# Mutating a nanobody against a putative nucleotidyltransferase

The target is a putative nucleotidyltransferase from Actinomycetes: MTDEEIDSIVGRIVEVARPERVLMFGSYAKGRATVNSDLDLLVVMPTDAPALVRASEVEPYLGGWAVPVDLHFVTAEELEEYGREEHHFLHSVLRSGQTLYQRDRESGA

The starting binder is a 121-residue nanobody: QVQLQESGGGVVGPGGSLRLACAFSGRTGDIVKIAWFRQTPGEERDFVAAIRLNFGSTSYGDFVEGRFTITRDNAKNTVNLQMNFLKPEDTADYYCAAKEYGSEPDEYSYWGQGTQVTVSS

Structure prediction before any mutation:
């Protein structure tokens, strides 16, 4: 998967979900992706939905992908809280993942 | 709201070198790519070079022929264009532009005011 294709996927996610942050992790972030690898993305967005149903509320509006993409939806609070937990999945994402998109905070403009 | 400011333009003899800089600021989180374009009066803009901010991958217009190098200075939020072996044909206004995520191919949302490069003997 090319850099342009990854950036295009992130752009569709930004347009539809308006996330606070998108991180790439897993084999793509580590430079170990193969033909059988999924593109793993963590999408940080506000939501009141339980984790099990978050994908069903967002993915239908994204359309399809020509390539295998695996989306994970969390809140900023969950990322902060569980990102500090040394053995938690989200700690691993923060340590070895790459931020591809982050919404700018208001900077006094 | 992304602001772009070009610098480094000037007058140089054929075969000379110039280094252009594009400083970018504001809400830069939405920006996926920074590019340089050039334009002479009465002509369409020509693509010169681009760099993707996430991956550092670069692309160049065919007329560049290895003479220009685009780089990013992360410490200064600056993208530079090193131009070597300049020819009279390189004389133009050079513009820095920023592309947002999700925009159409070749669509750039923000433009600087330009910096003039003149190559003359």
């Amino acid at each position: 998967m090319t850099d342009e294709e990854i950036d295009s996927i992130v752009g569709r996610i930004v347009e539809v979900a308006r996330p606070e942050r998108v991180l790439m992790f897993g084999s793509y972030a580590k430079g170990r992706a193969t033909v059988n690898s999924d593109l793993d993305l963590l999408v940080v967005m506000p939501t009141d939905a339980p984790a099990l149903v978050r994908a069903s509320e967002v993915e239908p509006y994204l359309g399809g992908w020509a390539v295998p993409v695996d989306l994970h939806f969390v809140t900023a609070e969950e990322l902060e809280e569980y990102g500090r937990e040394e053995h938690h999945f989200l700690h691993s994402v923060l340590r070895s993942g790459q931020t591809l998109y982050q919404r700018d905070r208001e900077s006094g403009a | 709201q992304v602001q772009l400011q070009e610098s480094g333009g000037g007058v140089v003899g054929p075969g000379g070198s110039l280094r252009l800089a594009c400083a970018f600021s504001g809400r830069t989180g939405d920006i996926v790519k920074i590019a340089w374009f050039r334009q002479t009066p009465g002509e369409e803009r020509d693509f010169v070079a681009a760099i993707r901010l996430n991956f550092g991958s670069t692309s160049y217009g065919d007329f560049v022929e290895g003479r220009f190098t685009i780089t990013r200075d992360n410490a200064k939020n600056t993208v530079n264009l090193q131009m070597n072996f300049l020819k009279p044909e390189d004389t133009a206004d050079y513009y820095c532009a920023a592309k947002e995520y999700g925009s159409e191919p070749d669509e750039y949302s923000y433009w600087g005011q330009g910096t003039q490069v003149t190559v003359s003997s």

The site combines a target helix, carrying acidic Asp3, Glu4 and Asp7 followed by Val10 and Gly11, with a strand around Leu100 and Tyr101 and the loop beyond it. All three of the nanobody's binding loops, CDR1 to CDR3, touch this surface. Numbering is sequential along each chain, with no antibody scheme applied, and both chains have a Tyr101.

The structures and binding effects described here are a model's predictions, presumably reasonable but not measured. Each variant is compared with the parent sequence, the best design up to that point, and all mutations are in the binder.

## Variant 1

Asp30 to Leu replaces a CDR1 residue that hydrogen-bonds to target Tyr101, and Glu104 to Asp shortens a CDR3 residue with no consistent target contact. The pair is predicted to diminish binding and is dropped. The model cannot place this variant reliably, so its contacts are unknown. Losing the hydrogen bond may contribute, though neither mutation is tested alone.

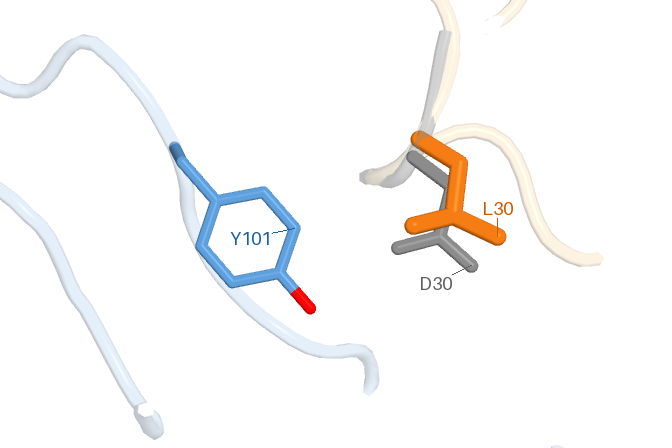
Asp30 to Leu beside target Tyr101, with the old side chain in gray, the new one in orange and the target in blue. In every panel, a dashed line is a polar contact in that particular model; the description keeps to bonds found in a majority of the models.

## Variant 2

Gly26 to Glu comes with Asn54 to Phe. Gly26, in CDR1, only grazes target Asp104. Asn54, in CDR2, hydrogen-bonds to target Asp7, Gln98 and the backbone of Leu100, and also rests against that leucine.

Predicted binding is much weaker, with no dependable pose, and the parent sequence stays. A phenyl ring cannot supply asparagine's side-chain hydrogen bonds, a plausible cause, although the new glutamate also brings negative charge near an acidic residue.

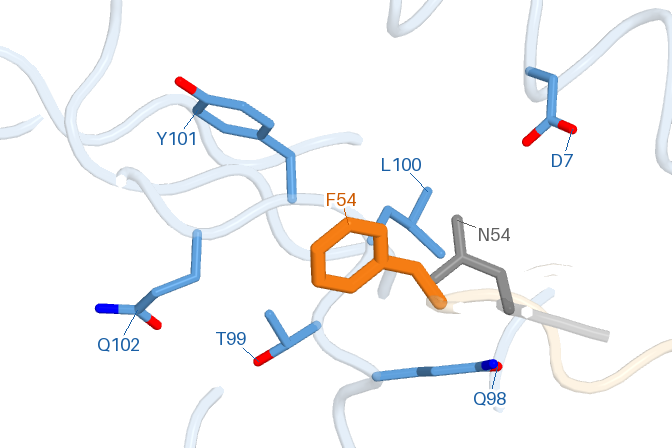
Asn54 to Phe, with target Asp7 and the strand from Gln98 to Gln102.

## Variant 3

Arg27 to Val changes a CDR1 residue that forms a salt bridge with target Glu106, while Ser57 to Asp changes a CDR2 residue that hydrogen-bonds to target Asp3. By the model, this variant is far less likely to bind, and it is set aside. Its placement is uncertain, but charge offers an explanation: it gives up an attraction and could put two carboxylates side by side.

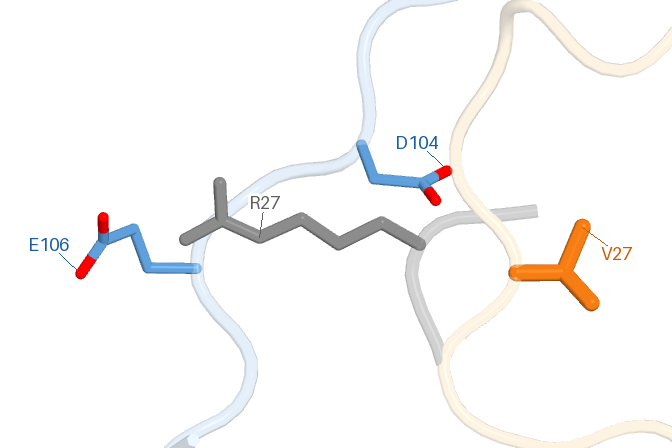
Arg27 to Val, overlaid on the parent's pose near target Asp104 and Glu106.

## Variant 4

The mutations are Gly29 to Lys in CDR1 and Tyr101 to Arg in CDR3. The Gly29 backbone hydrogen-bonds to target Asp104. Binder Tyr101 lies against target Val10, Gly11 and Tyr101 and hydrogen-bonds to the backbone of target Leu100.

The variant underperforms badly in silico, finds no clear pose and is discarded. Arginine may suit this largely nonpolar patch poorly, and lysine may disturb a loop shape that glycine allows.

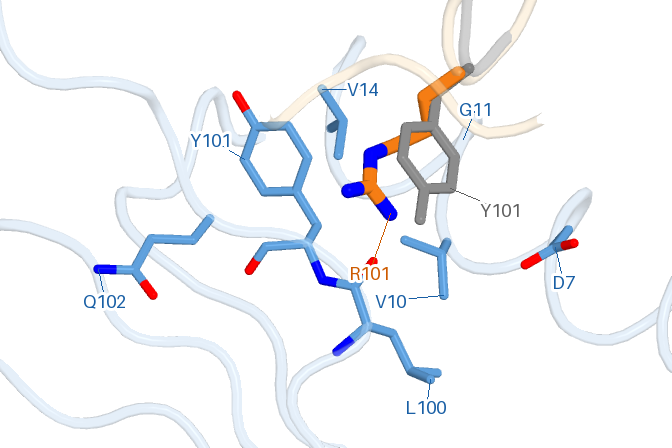
Tyr101 to Arg on the parent's pose, with target residues including Val10, Gly11, Leu100 and Tyr101.

## Variant 5

Ser57 to His alters the partner of target Asp3, and Tyr101 to Val alters the residue spanning the target's helix and strand. Together they are predicted to diminish binding sharply, so neither is kept. There is no trustworthy pose to inspect. Histidine could crowd the serine's position, while short, branched valine may not reach across the site.

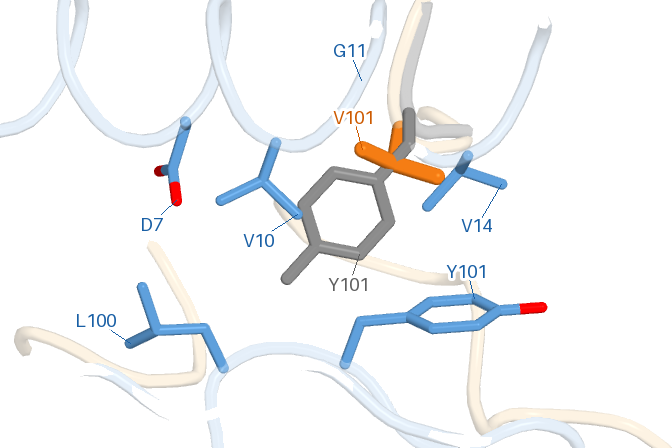
Tyr101 to Val, superimposed on the parent's pose by target Val10, Gly11, Leu100 and Tyr101.

## Variant 6

Asp30 to Arg reverses the charge of the residue bonded to target Tyr101. Asn54 to Gly removes the side chain linking target Asp7 and Leu100. The variant is predicted to bind far more weakly, its position is unresolved, and the parent sequence stands. Losing that link could explain the result, but the charge reversal may share responsibility.

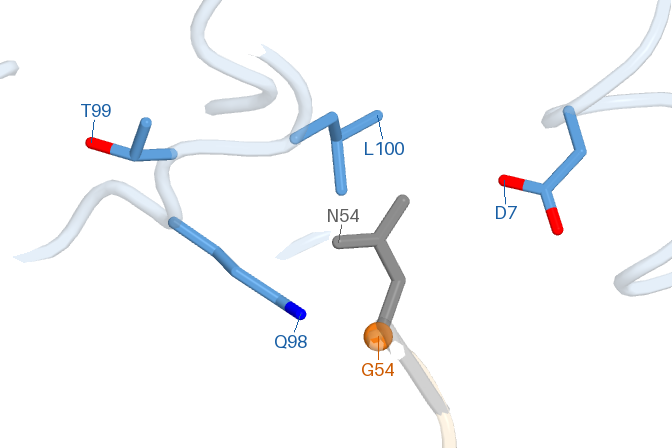
Asn54 to Gly on the parent's pose, with target Asp7, Gln98, Thr99 and Leu100.

## Variant 7

Tyr101 to Leu is made alone, replacing the ring that contacts target Val10, Gly11 and Tyr101 and bonds to the Leu100 backbone. Predicted binding is much weaker, with no reliable pose, and the variant is dropped. Leucine is hydrophobic but smaller and has no hydroxyl. This parent sequence may have too little support elsewhere to absorb the loss of tyrosine's contacts.

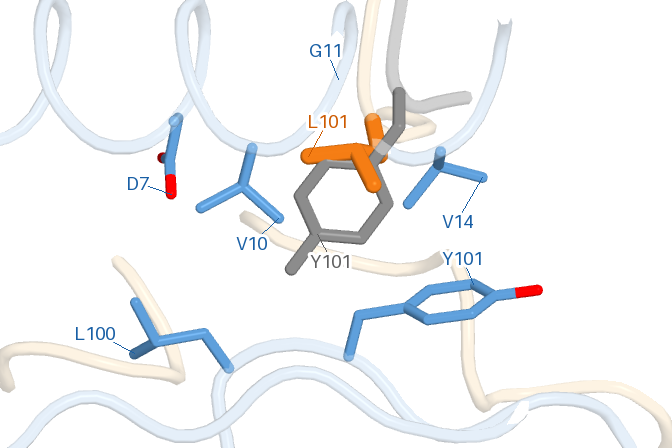
Tyr101 to Leu among target Asp7, Val10, Gly11, Val14, Leu100 and Tyr101.

## Variant 8

Asn54 to Gln adds one methylene to the residue that hydrogen-bonds to target Asp7, Gln98 and Leu100. The model finds this variant much less likely to bind and cannot settle its placement, so Asn54 stays. Because the amide group is retained, the likely problem is geometry: several simultaneous hydrogen bonds leave little tolerance for extra length.

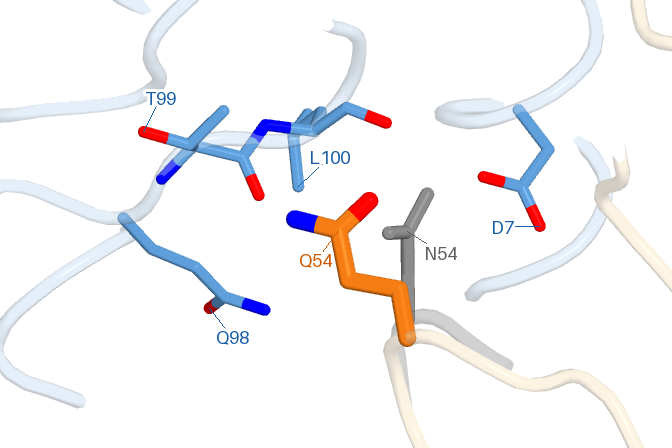
Asn54 to Gln, overlaid on the parent's pose beside target Asp7 and Gln98 to Leu100.

## Variant 9

Gly102 to Thr adds a side chain to a CDR3 residue that only brushes target Gly11. The mutation is predicted to boost binding, and this variant becomes the parent sequence. Thr102 sits against target Val14 and Glu15, extending the interface along the helix. Its methyl group plausibly suits the valine, while its hydroxyl is compatible with the polar surroundings of the glutamate.

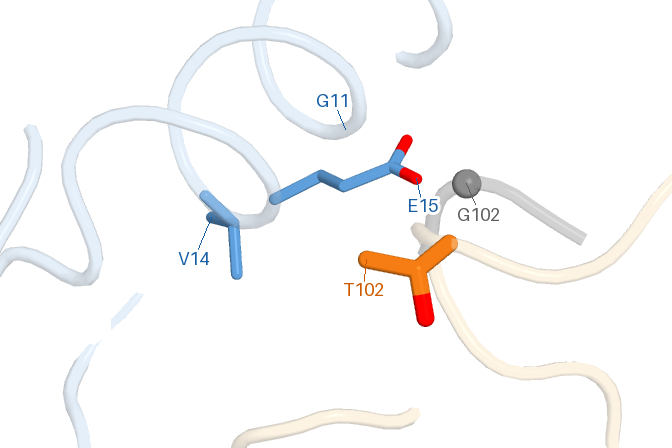
Gly102 to Thr, with target Gly11, Val14 and Glu15.

## Variant 10

Gly26 to Pro accompanies Thr102 to Ile. In this parent sequence, Gly26 grazes target Ser107, and Thr102 contacts target Val14 and Glu15. The variant underperforms in silico and is not carried forward.

Pro26 makes no lasting contact. Ile102 keeps target Glu15 but loses Val14, although binder Tyr101 gains contact with target Asp7. The larger side chain may fit the helix less well, or proline may constrain CDR1 unfavorably.

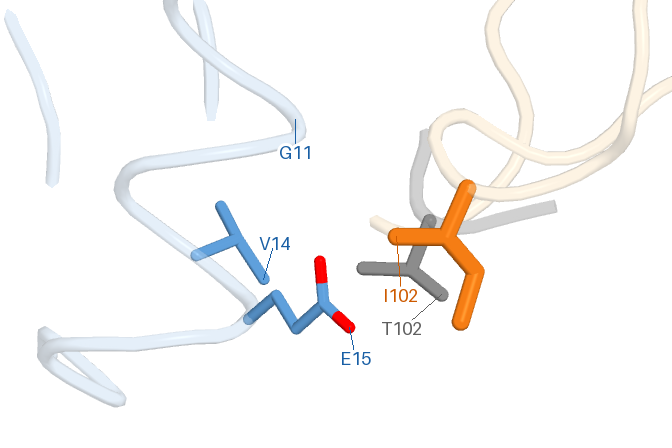
Thr102 to Ile beside target Gly11, Val14 and Glu15.

## Variant 11

Ser57 to Asn puts an amide in place of the small residue that hydrogen-bonds to target Asp3. The variant is predicted to bind much more weakly, so serine remains. Asn57 still bonds to Asp3 and also presses against it, while binder Arg52 loses its own contact with that residue. Crowding is possible, but these modest changes do not explain so large a drop.

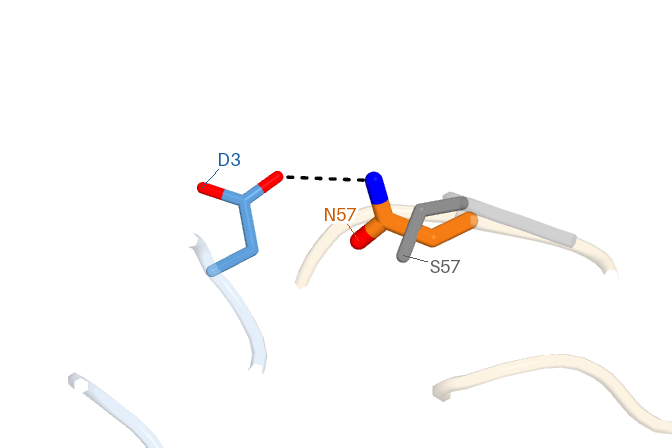
Ser57 to Asn next to target Asp3.

## Variant 12

Val32 to Ala trims a CDR1 residue resting on target Asp7. Tyr101 to Phe removes the hydroxyl from the residue that contacts target Val10, Gly11 and Tyr101 and bonds to the Leu100 backbone. Predicted binding is stronger, and both mutations join the parent sequence.

Ala32 now scarcely reaches Asp7, Phe101 lies against target Asp7, Val10 and Tyr101, and binder Thr102 gains target Gly11. The tyrosine's hydrogen bond appears dispensable here. Alanine may give the ring room to shift, though neither mutation can be credited separately.

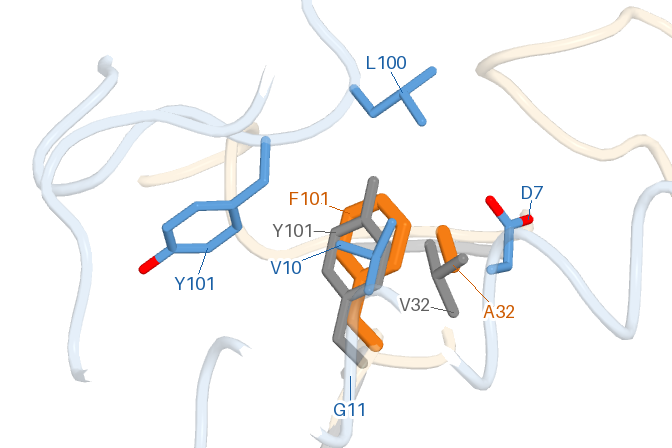
Tyr101 to Phe and Val32 to Ala, with target Asp7, Val10, Gly11, Leu100 and Tyr101.

## Variant 13

Ala32 to His enlarges a residue in light contact with target Asp7, and Ser57 to Asn replaces one that bonds to and rests against target Asp3. By the model, binding is far less likely and no convincing pose emerges, leaving the parent sequence unchanged. Asn57 is unfavorable alone in variant 11 and could suffice here, so the effect of histidine is unclear.

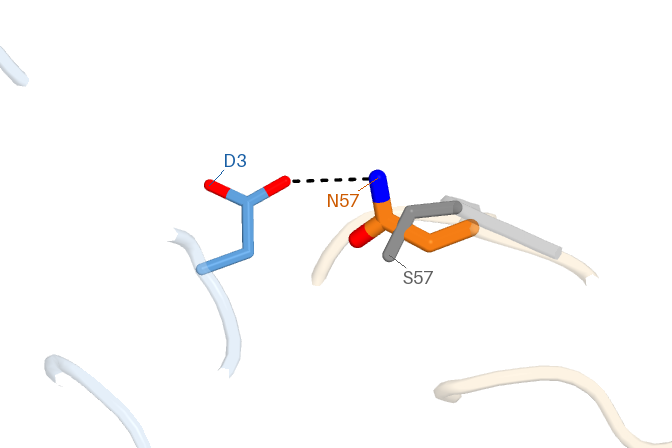
Ser57 to Asn, shown with target Asp3.

## Variant 14

Arg27 to Phe is paired with Phe101 to Leu. Arg27 currently forms a salt bridge with target Asp104, and Phe101 touches target Asp7, Val10 and Tyr101. The variant outperforms the parent sequence in silico and replaces it.

Phe27 lies along target Gln102, Arg103 and Asp104, and binder Gly29 gains a backbone-to-backbone hydrogen bond with Gln102. Binder Asp30 trades its hydrogen bond to target Tyr101 for packing. Leu101 keeps target Asp7 and Tyr101 but loses Val10.

Compare variant 7, where leucine fares poorly. The rearranged CDR1 contacts, along with Ala32 and Thr102, may now support a smaller residue at 101, but the two new mutations are not tested separately in this background.

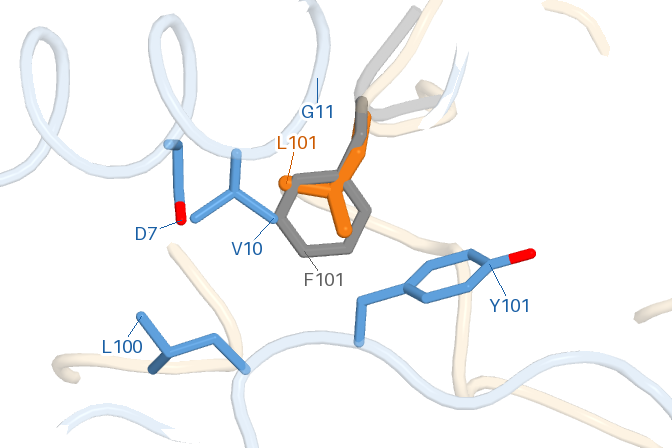
Phe101 to Leu among target Asp7, Val10, Gly11, Leu100 and Tyr101.

## Variant 15

Phe27 to His exchanges the ring lying along target Gln102, Arg103 and Asp104 for a smaller, more polar one. This is predicted to diminish binding, and Phe27 is retained. His27 contacts target Asp104 and Glu106 and leaves the other two residues, suggesting that phenylalanine better covers the junction of strand and loop.

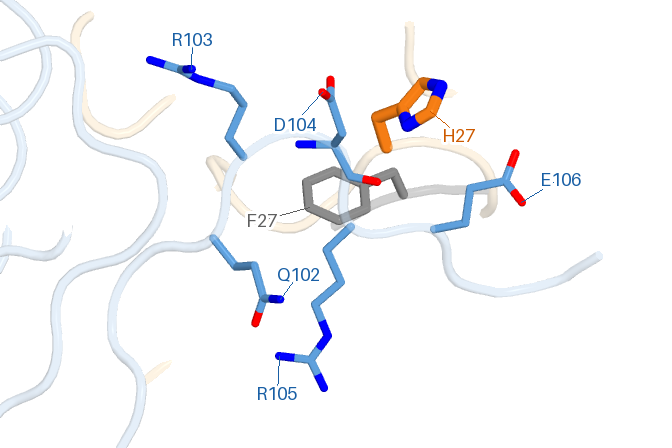
Phe27 to His beside the target stretch from Gln102 to Glu106.

## Variant 16

Gly29 to Asn changes the residue whose backbone pairs with target Gln102. Phe55 to Ile changes a CDR2 ring nestled against target Asp3, Ile6, Asp7 and Leu100. Predicted binding is far weaker, without a credible pose, and both are discarded. Isoleucine may fail to fill the ring's space, and asparagine may disrupt the backbone pairing.

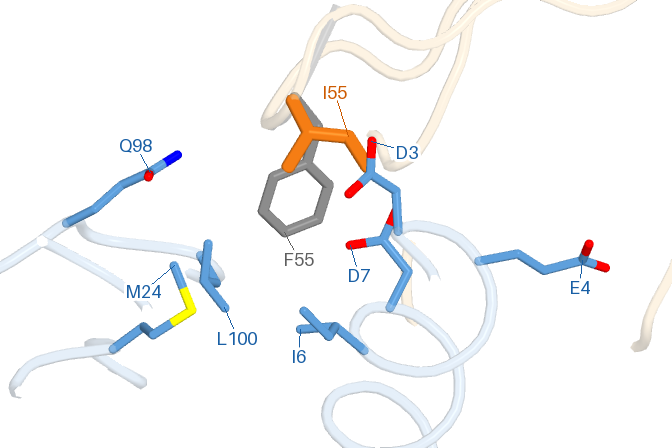
Phe55 to Ile on the parent's pose, with target residues including Asp3, Ile6, Asp7 and Leu100.

## The final design

Variant 14 is the best design overall and is predicted to bind much more tightly than the starting nanobody, with a confidently modelled interface. It carries Arg27 to Phe, Val32 to Ala, Tyr101 to Leu and Gly102 to Thr.

Its sequence is: QVQLQESGGGVVGPGGSLRLACAFSGFTGDIAKIAWFRQTPGEERDFVAAIRLNFGSTSYGDFVEGRFTITRDNAKNTVNLQMNFLKPEDTADYYCAAKELTSEPDEYSYWGQGTQVTVSS

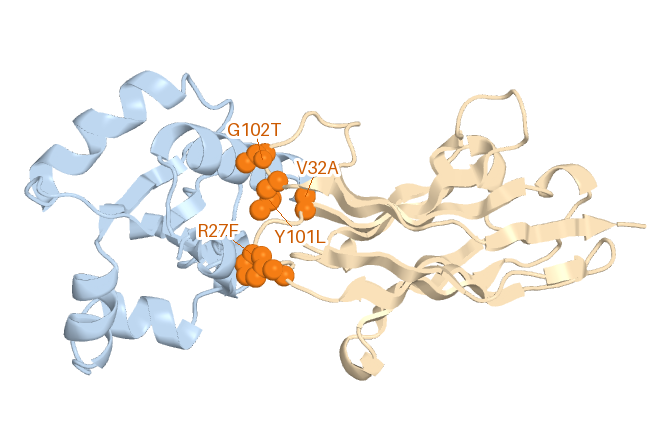
The final complex, with the target in pale blue, the binder in pale orange and the side chains that differ from the start as orange spheres.

## What this target wants from a binder

The predictions favor keeping CDR2 intact. Binder Arg52 forms a salt bridge with target Asp7, Asn54 links helix and strand through a short amide, Phe55 covers target Ile6 and Leu100, and Ser57 offers target Asp3 a small hydroxyl. The evidence is clearest at 54 and 57, where even conservative enlargements sharply weaken predicted binding. Phe55 is changed only in a pair, and Arg52 is untested.

In CDR3, the model favors threonine at 102 against target Gly11, Val14 and Glu15, and a hydrophobic residue at 101 whose suitable size appears to depend on the rest of the binder. In CDR1, the preferred combination has a nonpolar aromatic ring at 27, glycine at 29 pairing with the target backbone, Asp30 against target Tyr101, and a small residue at 32.

The predictions argue against longer side chains at binder positions 54 and 57, and against histidine in place of Phe27. Paired mutations also suggest, less firmly, avoiding negative charge beside the target's acidic residues, arginine or valine at binder position 101, and extra bulk at 102.